# Fitting a nanobody to a DUF4468 domain

How can one binder cover both greasy and charged chemistry? This site on a DUF4468 domain-containing protein from Prevotellaceae places a loop bearing tryptophan, valine and arginine beside a helix lined with glutamine, glutamate and lysines. A nanobody must shield the nonpolar groups from water without leaving buried charges unpaired.

Target sequence: MKRILFLLSFALMGVLNMAAQGRVQGSFAPLKGESRVNFDMVFMNIHGMSEADFSTYETDWQKDKPEVVGIFTNDANRTLGDGLTIGHFPDAPYTLKVVVNSVSTKGDYLCDVLLLDAQQHEIARIDALKTRGGVWGTKLNLIKQGAESAGKACGKALKAALKKVGK

Starting nanobody: EVQLVESGGGLVQPGGSLTLSCAASGSTDNIDAMAWYRQAPGKKRELVAGITRGGPIDYMDSVKGRFTISRDNAKNSVYLQMNSLRAEDTAVYYCAAIEIEGSDREIYWGQGTLVTVSS

Predicted complex (target, then binder):
């Protein structure tokens, strides 16, 4: 099912266009009244491995992960701009959850960006943000460079989604 | 379009020091990383040091502890402080700026500055 769906989606997306990449589903309208949104980031696959397997393979991952998350949020906030801050705000009514579906060996990210309510129900999402990773360095440095690019794309996509709300 | 202006190369004796500077101009708001590469005669261009907007730094092994890269984001400039220079550091040094937008990557290169380490 997944493999067949992927192949059919790939062919269809080649015909339909690149606009399907970064597609918004649901509404980010609830964030228009907020100055802060809580942040969560999960890694489903790193270099073809689960995060648990990657942590065994790359023993510095757990020490570096907080920096990777920080790089992502810093660039998301920089490109999102004024009015809304993404950060550690556990009391905020909404959570922005970034699902990193994959990080390639070159640090290329494929992410979905989810907006969750206080009960962790998904109310909106931005699908399939694809970004190029870095150009040099160690395995961990390429992941960090990729987080910068992915954060930039996330902030820009969220900004664009918020501009469309309430028109 | 990004333009890179390098300075600071020259002739220096072994054990000496030089500071290389590189200023980026033009459409600099989307520069995600800056780096120094070098190319010695007959060799491929190789990374010497790189720094991202977020701060992560990488150095090639042979320069660790001797070279320091730094970045002034407000000036879109990168610097390479080179200490304890050796003959094997002789090369043309190139500034690079890397811009990543979604799935696209652009690398801008300076013209290069020659560093000669000779007795």
């Amino acid at each position: 099912m997944k493999r067949i769906l992927f192949l059919l989606s790939f062919a269809l997306m080649g015909v339909l266009n690149m606009a399907a990449q970064g597609r918004v589903q649901g509404s980010f309208a609830p964030l228009k009244g907020e100055s802060r949104v809580n942040f969560d980031m999960v890694f489903m696959n790193i270099h073809g491995m689960s995060e648990a397997d990657f942590s065994t393979y790359e023993t510095d991952w757990q020490k570096d992960k907080p920096e990777v998350v920080g790089i992502f949020t810093n660039d998301a906030n920089r490109t999102l701009g004024d009015g809304l801050t993404i950060g550690h705000f556990p009391d905020a009514p909404y959570t922005l959850k970034v699902v990193v579906n994959s990080v390639s060996t070159k640090g290329d990210y494929l992410c979905d960006v989810l907006l969750l309510d206080a009960q962790q129900h998904e109310i909106a999402r931005i699908d399939a943000l694809k970004t190029r990773g870095g150009v040099w360095g160690t395995k961990l440095n390429l992941i960090k460079q990729g987080a910068e690019s992915a954060g930039k794309a996330c902030g820009k996509a969220l900004k664009a989604a918020l501009k469309k709300v309430g028109k | 379009e990004v333009q890179l202006v390098e300075s600071g190369g020259g002739l220096v004796q072994p054990g000496g020091s030089l500071t290389l500077s590189c200023a980026a101009s033009g459409s600099t708001d989307n520069i995600d990383a800056m780096a120094w590469y070098r190319q010695a005669p007959g060799k491929k261009r190789e990374l010497v040091a790189g720094i991202t907007r977020g701060g992560p730094i990488d150095y090639m092994d042979s320069v660790k502890g001797r070279f320091t890269i730094s970045r002034d984001n407000a000036k879109n400039s990168v610097y390479l402080q080179m200490n304890s220079l050796r003959a094997e550091d002789t090369a043309v040094y190139y500034c690079a700026a890397i811009e990543i937008e979604g799935s696209d990557r652009e690398i801008y290169w300076g013209q290069g500055t020659l560093v000669t380490v000779s007795s």

Every structure and effect described here is computed rather than measured. Numbering runs sequentially along each chain, without an antibody scheme, and CDR1 to CDR3 are the nanobody's binding loops. All mutations are in the binder. Each design is built on and compared with the reference, the best design so far, initially the starting nanobody.

## CDR2 and its neighbours along the helices

Design 1. Is mutating glycine 54 to arginine likely to hurt the interaction?

Prediction: Yes, it likely hurts, and the reference stands. In CDR2, Gly54 makes a backbone hydrogen bond to target Glu148. Arginine might seem a natural partner for that acid, but the variant cannot be placed reliably on the target. This turn may need glycine's small size or backbone freedom.

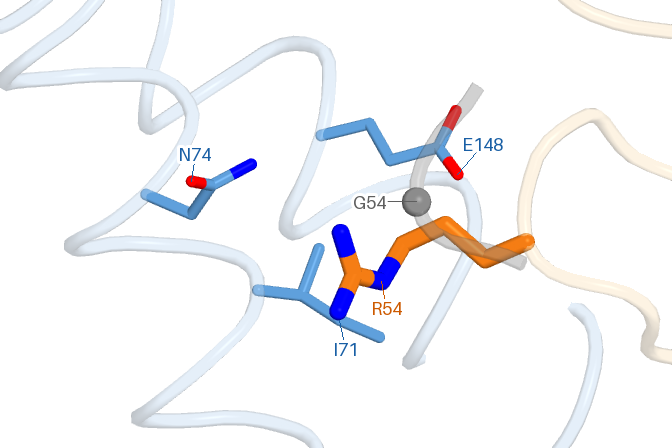
Glycine 54 to arginine near target Ile71, Asn74 and Glu148, with the old residue gray, the new orange and the target's residues blue. In every panel, a dashed line is a polar contact in that particular model; some don't hold up in repeat predictions, and the text doesn't count them.

Design 2. How do glycine 54 to histidine and isoleucine 57 to glutamine affect the favourability of binding?

Prediction: It goes down, so neither is kept. Binder Ile57 only grazes target Asn141 in the reference, and the new contacts are uncertain. Another setback on replacing Gly54 fits a need for glycine, although Gln57 may share the blame.

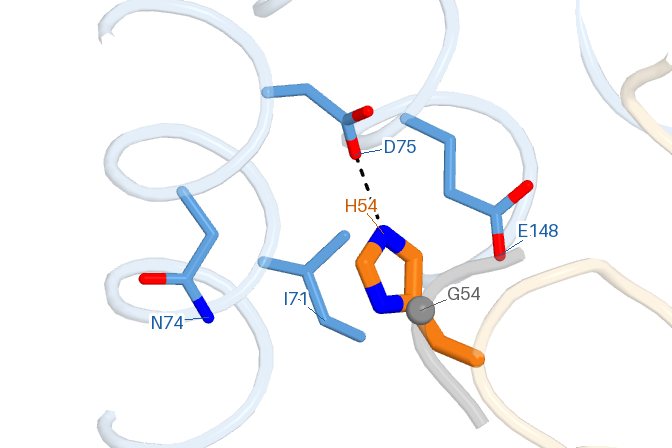
Glycine 54 to histidine, with target Ile71, Asn74, Asp75 and Glu148.

Design 3. True or false: combining aspartate 32 to tryptophan, threonine 52 to histidine, isoleucine 100 to histidine and arginine 105 to tyrosine weakens predicted binding.

Prediction: True, greatly, and all are discarded. In the reference, Asp32 forms a salt bridge with target Lys152, Thr52 rests against target Gln145, and Ile100 and Arg105 both lean on target Arg132. Adding rings across all three loops leaves no dependable model of the complex, and no single mutation can be blamed.

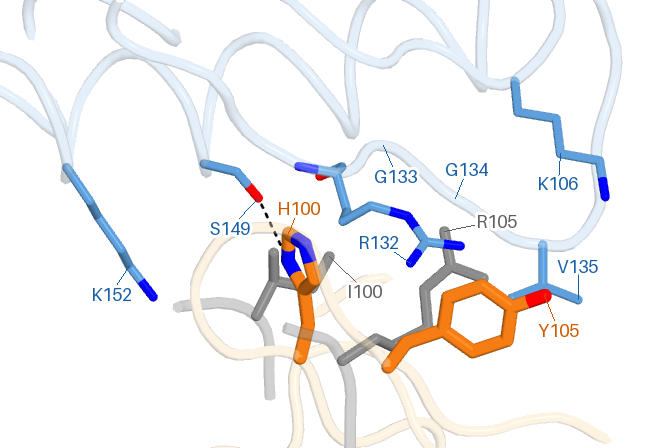
Arginine 105 to tyrosine and isoleucine 100 to histidine, with target Arg132, Val135, Ser149 and Lys152.

Design 4. Does arginine 53 to glutamine improve binding?

Prediction: No, it is a large regression, and Arg53 stays. This CDR2 residue lies against target Arg78 and makes a backbone hydrogen bond to target Glu148. Glutamine removes a close pairing of positive charges, yet the variant's placement is unresolved. Arginines can stack, so the packing may outweigh the repulsion.

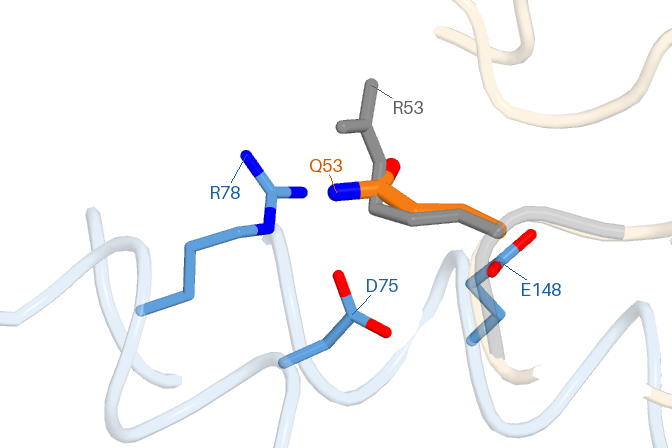
Arginine 53 to glutamine, overlaid on the reference pose, with target Asp75, Arg78 and Glu148.

Design 5. Would threonine 52 to alanine be expected to harm the interaction?

Prediction: No, it should help, and this becomes the reference. Thr52 presses against target Gln145, whereas Ala52 only brushes target Gln145 and Glu148. Meanwhile, binder Arg53 gains packing against target Glu148, and binder Asp58 gains a hydrogen bond to target Asn141. With these neighbours, a smaller side chain may let CDR2 settle more comfortably.

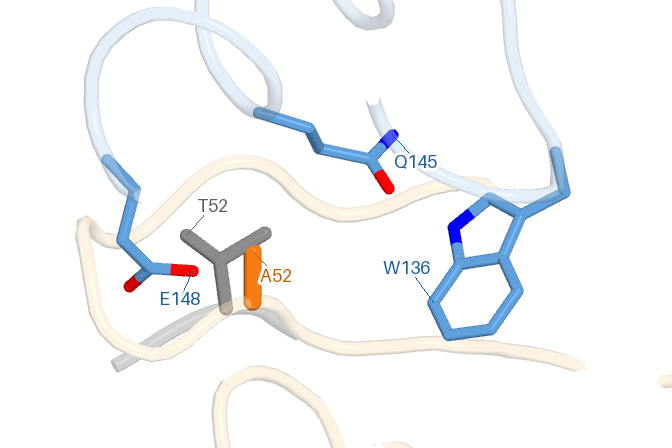
Threonine 52 to alanine, with target Trp136, Gln145 and Glu148.

## The tryptophan patch and its surroundings

Design 6. What happens to the favourability of binding with alanine 35 to isoleucine, glycine 50 to asparagine, isoleucine 57 to leucine and isoleucine 98 to methionine?

Prediction: It falls sharply, and the reference holds. Binder Ala35, Gly50 and Ile98 surround target Trp136, while Ile57 makes a backbone hydrogen bond to target Asn141. Larger residues at 35 and 50 could crowd the tryptophan, but simultaneous mutations and an uncertain structure leave that untested.

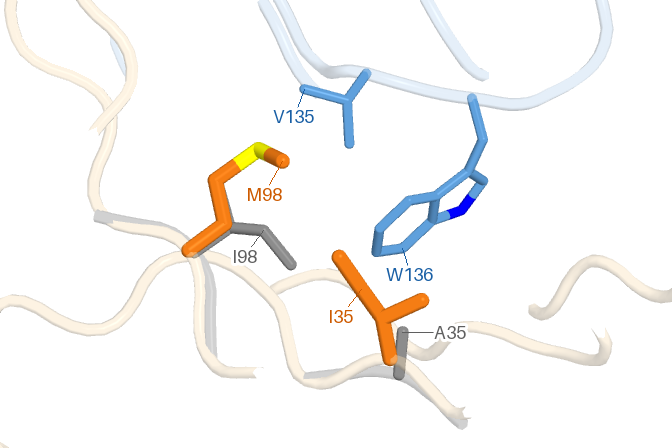
Isoleucine 98 to methionine and alanine 35 to isoleucine, overlaid on the reference pose, with target Val135 and Trp136.

Design 7. True or false: proline 56 to glutamine with isoleucine 100 to leucine loosens predicted binding.

Prediction: True, by a wide margin, so both are dropped. Pro56 sits against target Ile71 and Lys144, and Ile100 against target Arg132 and Ser149. The variant yields no trustworthy contacts. Glutamine brings polarity to a largely nonpolar contact and leucine moves a branch point, so either could spoil the fit.

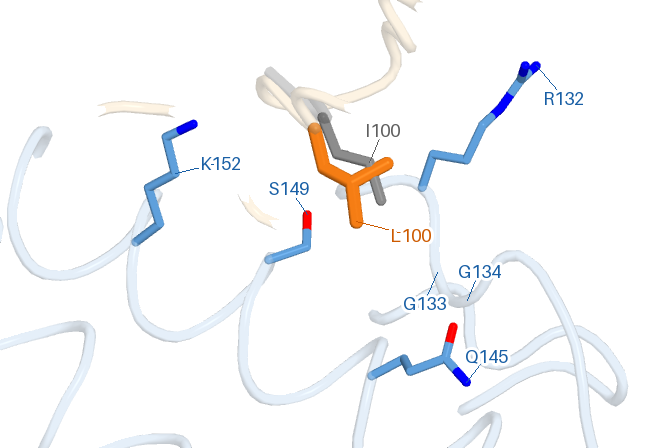
Isoleucine 100 to leucine, with target Arg132, Ser149 and Lys152.

Design 8. Is aspartate 32 to phenylalanine an improvement?

Prediction: No, it is a large regression and is not kept. An uncharged ring in CDR1 cannot reproduce the salt bridge from Asp32 to target Lys152. Where the variant sits is unclear, but nothing in this background appears to repay the loss.

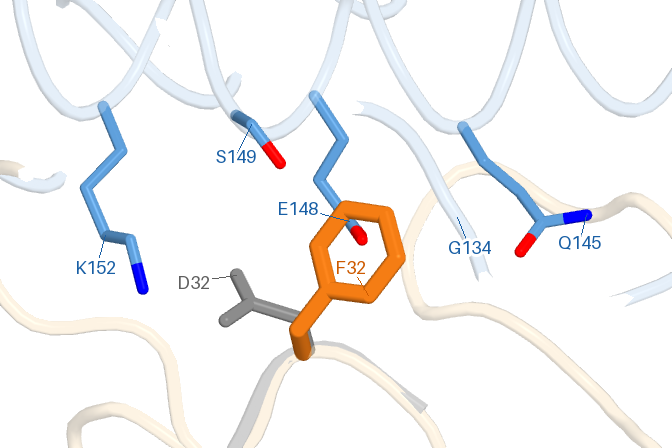
Aspartate 32 to phenylalanine, overlaid on the reference pose, with target Gln145, Glu148, Ser149 and Lys152.

## The strand edge and adjoining loop

Design 9. Is serine 103 to tyrosine likely to hurt the interaction?

Prediction: No, it probably stays about the same, and the reference is unchanged. In CDR3, Ser103 makes a backbone hydrogen bond to target Arg132. Tyr103 hydrogen-bonds to target Asp108 and spreads over target Asp108, Lys130, Thr131 and Arg132. The extra contact brings no clear benefit, perhaps because stripping water from polar groups offsets it.

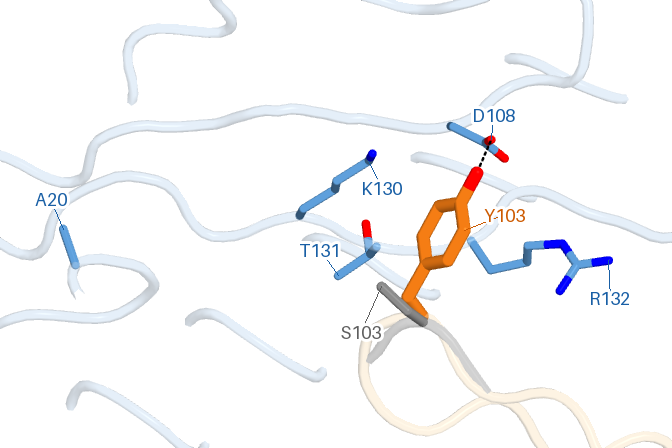
Serine 103 to tyrosine, with target Asp108, Lys130, Thr131 and Arg132.

Design 10. How does the favourability of binding respond to aspartate 58 to glycine together with serine 103 to tyrosine?

Prediction: It goes up, and both enter the reference. Tyr103 makes the same contacts as in design 9. Asp58 lies against target Trp136 and Gly137 and hydrogen-bonds to target Asn141, while Gly58 merely skims the tryptophan. Binder Ala52 now reaches target Trp136, and Arg53 gains a salt bridge with target Glu148. Since tyrosine alone changes little, the gain points to Gly58, at least in this pairing, possibly by letting CDR2 shift.

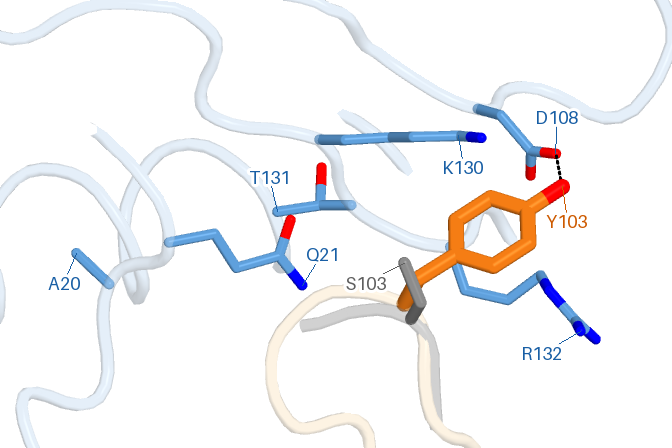
Serine 103 to tyrosine, with target Ala20, Gln21, Asp108 and Lys130 to Arg132.

## Where CDR1 and CDR2 meet the helix

Design 11. True or false: asparagine 30 to glycine, aspartate 32 to asparagine, alanine 52 to threonine and glycine 58 to asparagine together weaken predicted binding.

Prediction: True, greatly, and none is kept. Gly30 loses a hydrogen bond to target Lys156, and Asn32 reduces the salt bridge with target Lys152 to a hydrogen bond. Position 52 trades target Trp136 for target Gln145, Asn58 meets target Trp136 and Gly137, and Arg53 loses its packing against target Glu148. Weaker links to the helix may outweigh added contact with the tryptophan.

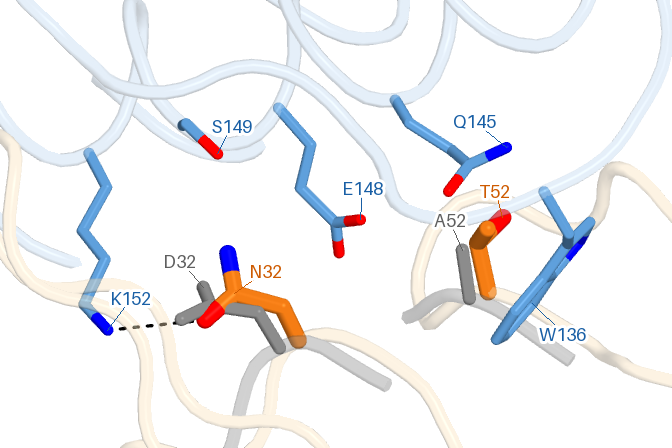
Aspartate 32 to asparagine and alanine 52 to threonine, with target Trp136, Gln145 and Lys152.

Design 12. Does binding improve with glycine 50 to isoleucine, alanine 52 to glutamate, isoleucine 57 to serine and arginine 105 to tyrosine?

Prediction: No, it is far worse, and the reference stays. Gly50 and Ala52 border target Trp136, and Arg105 covers target Arg132 and Val135. No reliable arrangement emerges for the variant. Crowding the tryptophan or bringing an acid near target Glu148 could contribute, but the causes cannot be separated.

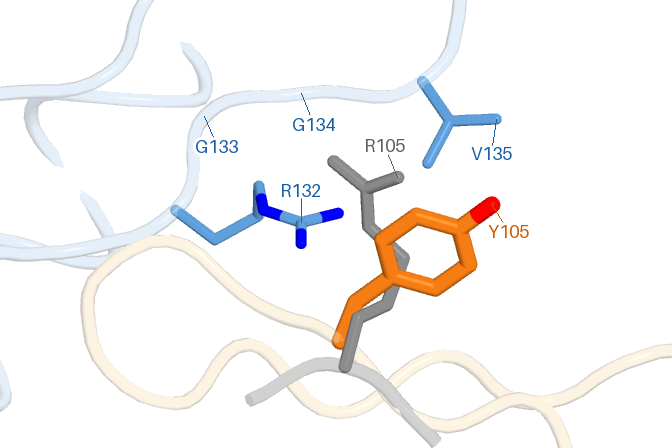
Arginine 105 to tyrosine, overlaid on the reference pose, with target Arg132 to Val135.

Design 13. Are aspartate 32 to threonine and arginine 53 to glutamine likely to harm the interaction?

Prediction: Yes, severely, so neither carries forward. Asp32 pairs with target Lys152, and Arg53 with target Glu148. The new geometry is uncertain, but neutral side chains can form neither salt bridge. The result agrees with design 4, where Gln53 alone is costly.

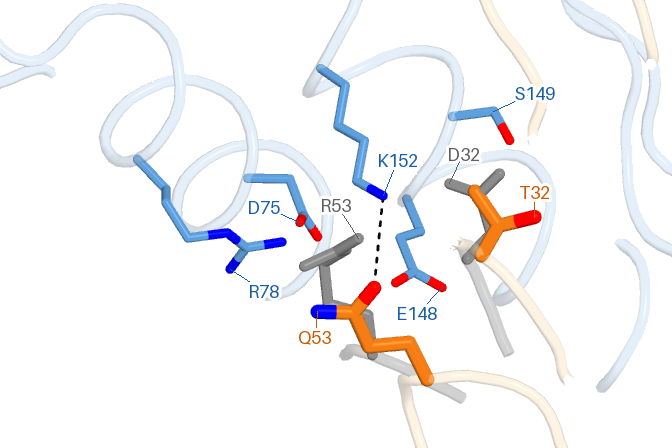
Arginine 53 to glutamine and aspartate 32 to threonine, with target Arg78, Glu148 and Lys152.

Design 14. How does aspartate 32 to phenylalanine affect the favourability of binding in the current reference?

Prediction: It goes down, and the mutation is set aside. Phe32 lies against target Gln145 and Glu148, removing a negative charge near target Asp75 and Glu148 but sacrificing the salt bridge. Binder Asp29 loses its backbone hydrogen bond to target Arg78, and Asn30 loses its bond to target Lys156. The new packing seems too little to compensate.

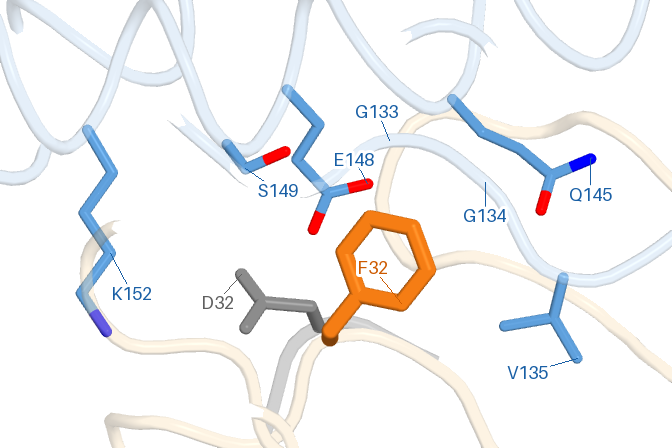
Aspartate 32 to phenylalanine, with target Gln145, Glu148, Ser149 and Lys152.

Design 15. True or false: combining aspartate 32 to phenylalanine, alanine 33 to serine, alanine 52 to threonine and proline 56 to isoleucine weakens predicted binding.

Prediction: False; it should bind far more tightly, and it becomes the reference. Phe32 again gives up the salt bridge, but now covers target Ser149 as well as Gln145 and Glu148. Ser33 keeps alanine's contact with target Trp136. Thr52 also retains that contact, while adding packing against target Gln145 and a hydrogen bond to target Glu148. Ile56 preserves proline's contacts with target Ile71 and Lys144 and extends to target Gln145.

Phe32 alone is unfavourable, and Thr52 trails alanine in design 5. The residues may therefore cooperate around target Gln145, and none earns the credit individually.

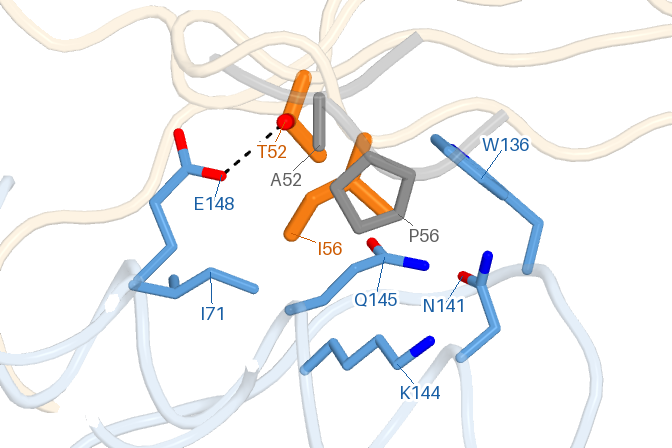
Proline 56 to isoleucine and alanine 52 to threonine, with target Ile71, Trp136, Lys144, Gln145 and Glu148.

Design 16. Is phenylalanine 32 to asparagine with glycine 102 to aspartate an improvement?

Prediction: No, it is a regression, and the reference stands. Asn32 makes only glancing contact with target Glu148 and Ser149, where the ring packs closely. In CDR3, Asp102 keeps the backbone hydrogen bond with target Arg132 and adds a salt bridge to target Lys156. Lost packing may outweigh the new charge pair, though replacing glycine could carry its own cost.

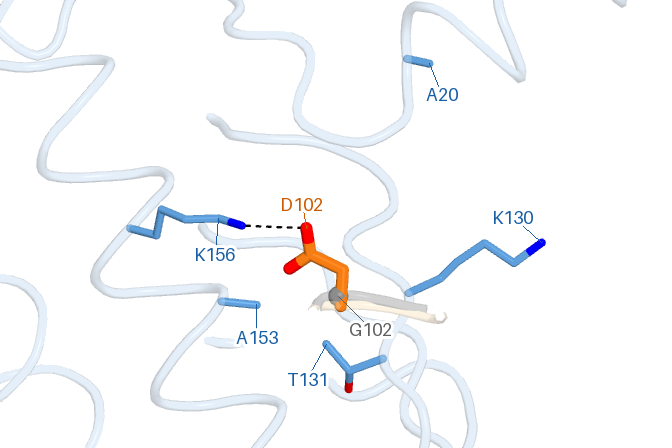
Glycine 102 to aspartate, with target Lys130, Thr131, Ala153 and Lys156.

## The whole interface

Design 15 is the best overall, with far better predicted binding than the start. It differs from that nanobody by Phe32, Ser33, Ile56, Gly58 and Tyr103.

Final sequence: EVQLVESGGGLVQPGGSLTLSCAASGSTDNIFSMAWYRQAPGKKRELVAGITRGGIIGYMDSVKGRFTISRDNAKNSVYLQMNSLRAEDTAVYYCAAIEIEGYDREIYWGQGTLVTVSS

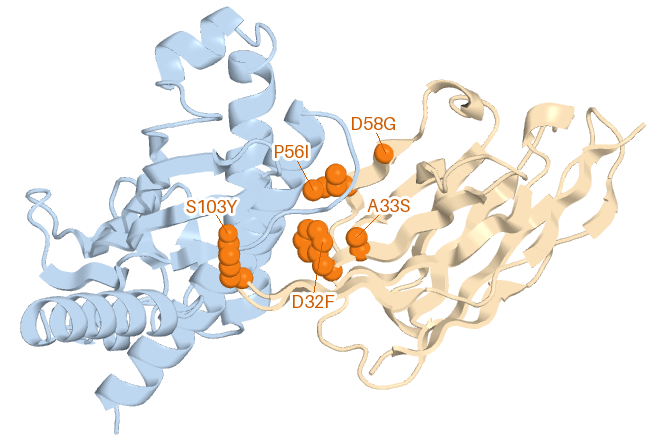
The final complex, with the target pale blue, the binder pale orange and side chains that differ from the start as orange spheres.

Along the helix, the predictions favour a set of binder residues around target Gln145: aromatic Phe32, hydrogen-bonding Thr52 and nonpolar Ile56, accompanied by Ser33. Without those companions, position 32 does better as an aspartate paired with target Lys152. They also favour keeping Arg53 and Gly54.

Around target Trp136, the preferred design has small residues at binder positions 33, 35, 50 and 58, with framework Leu47 against the ring. In CDR3, Ile98, Ile100 and Arg105 cover target Val135 and Arg132, Gly102 supplies a backbone hydrogen bond, and Glu101 pairs with target Lys156, although none of these is tested alone. Position 103 accepts serine or tyrosine.

The predictions argue against large residues at 54, glutamine at 53 and, less certainly, added bulk around the tryptophan. They favour side chains that fit together over those that simply add a contact.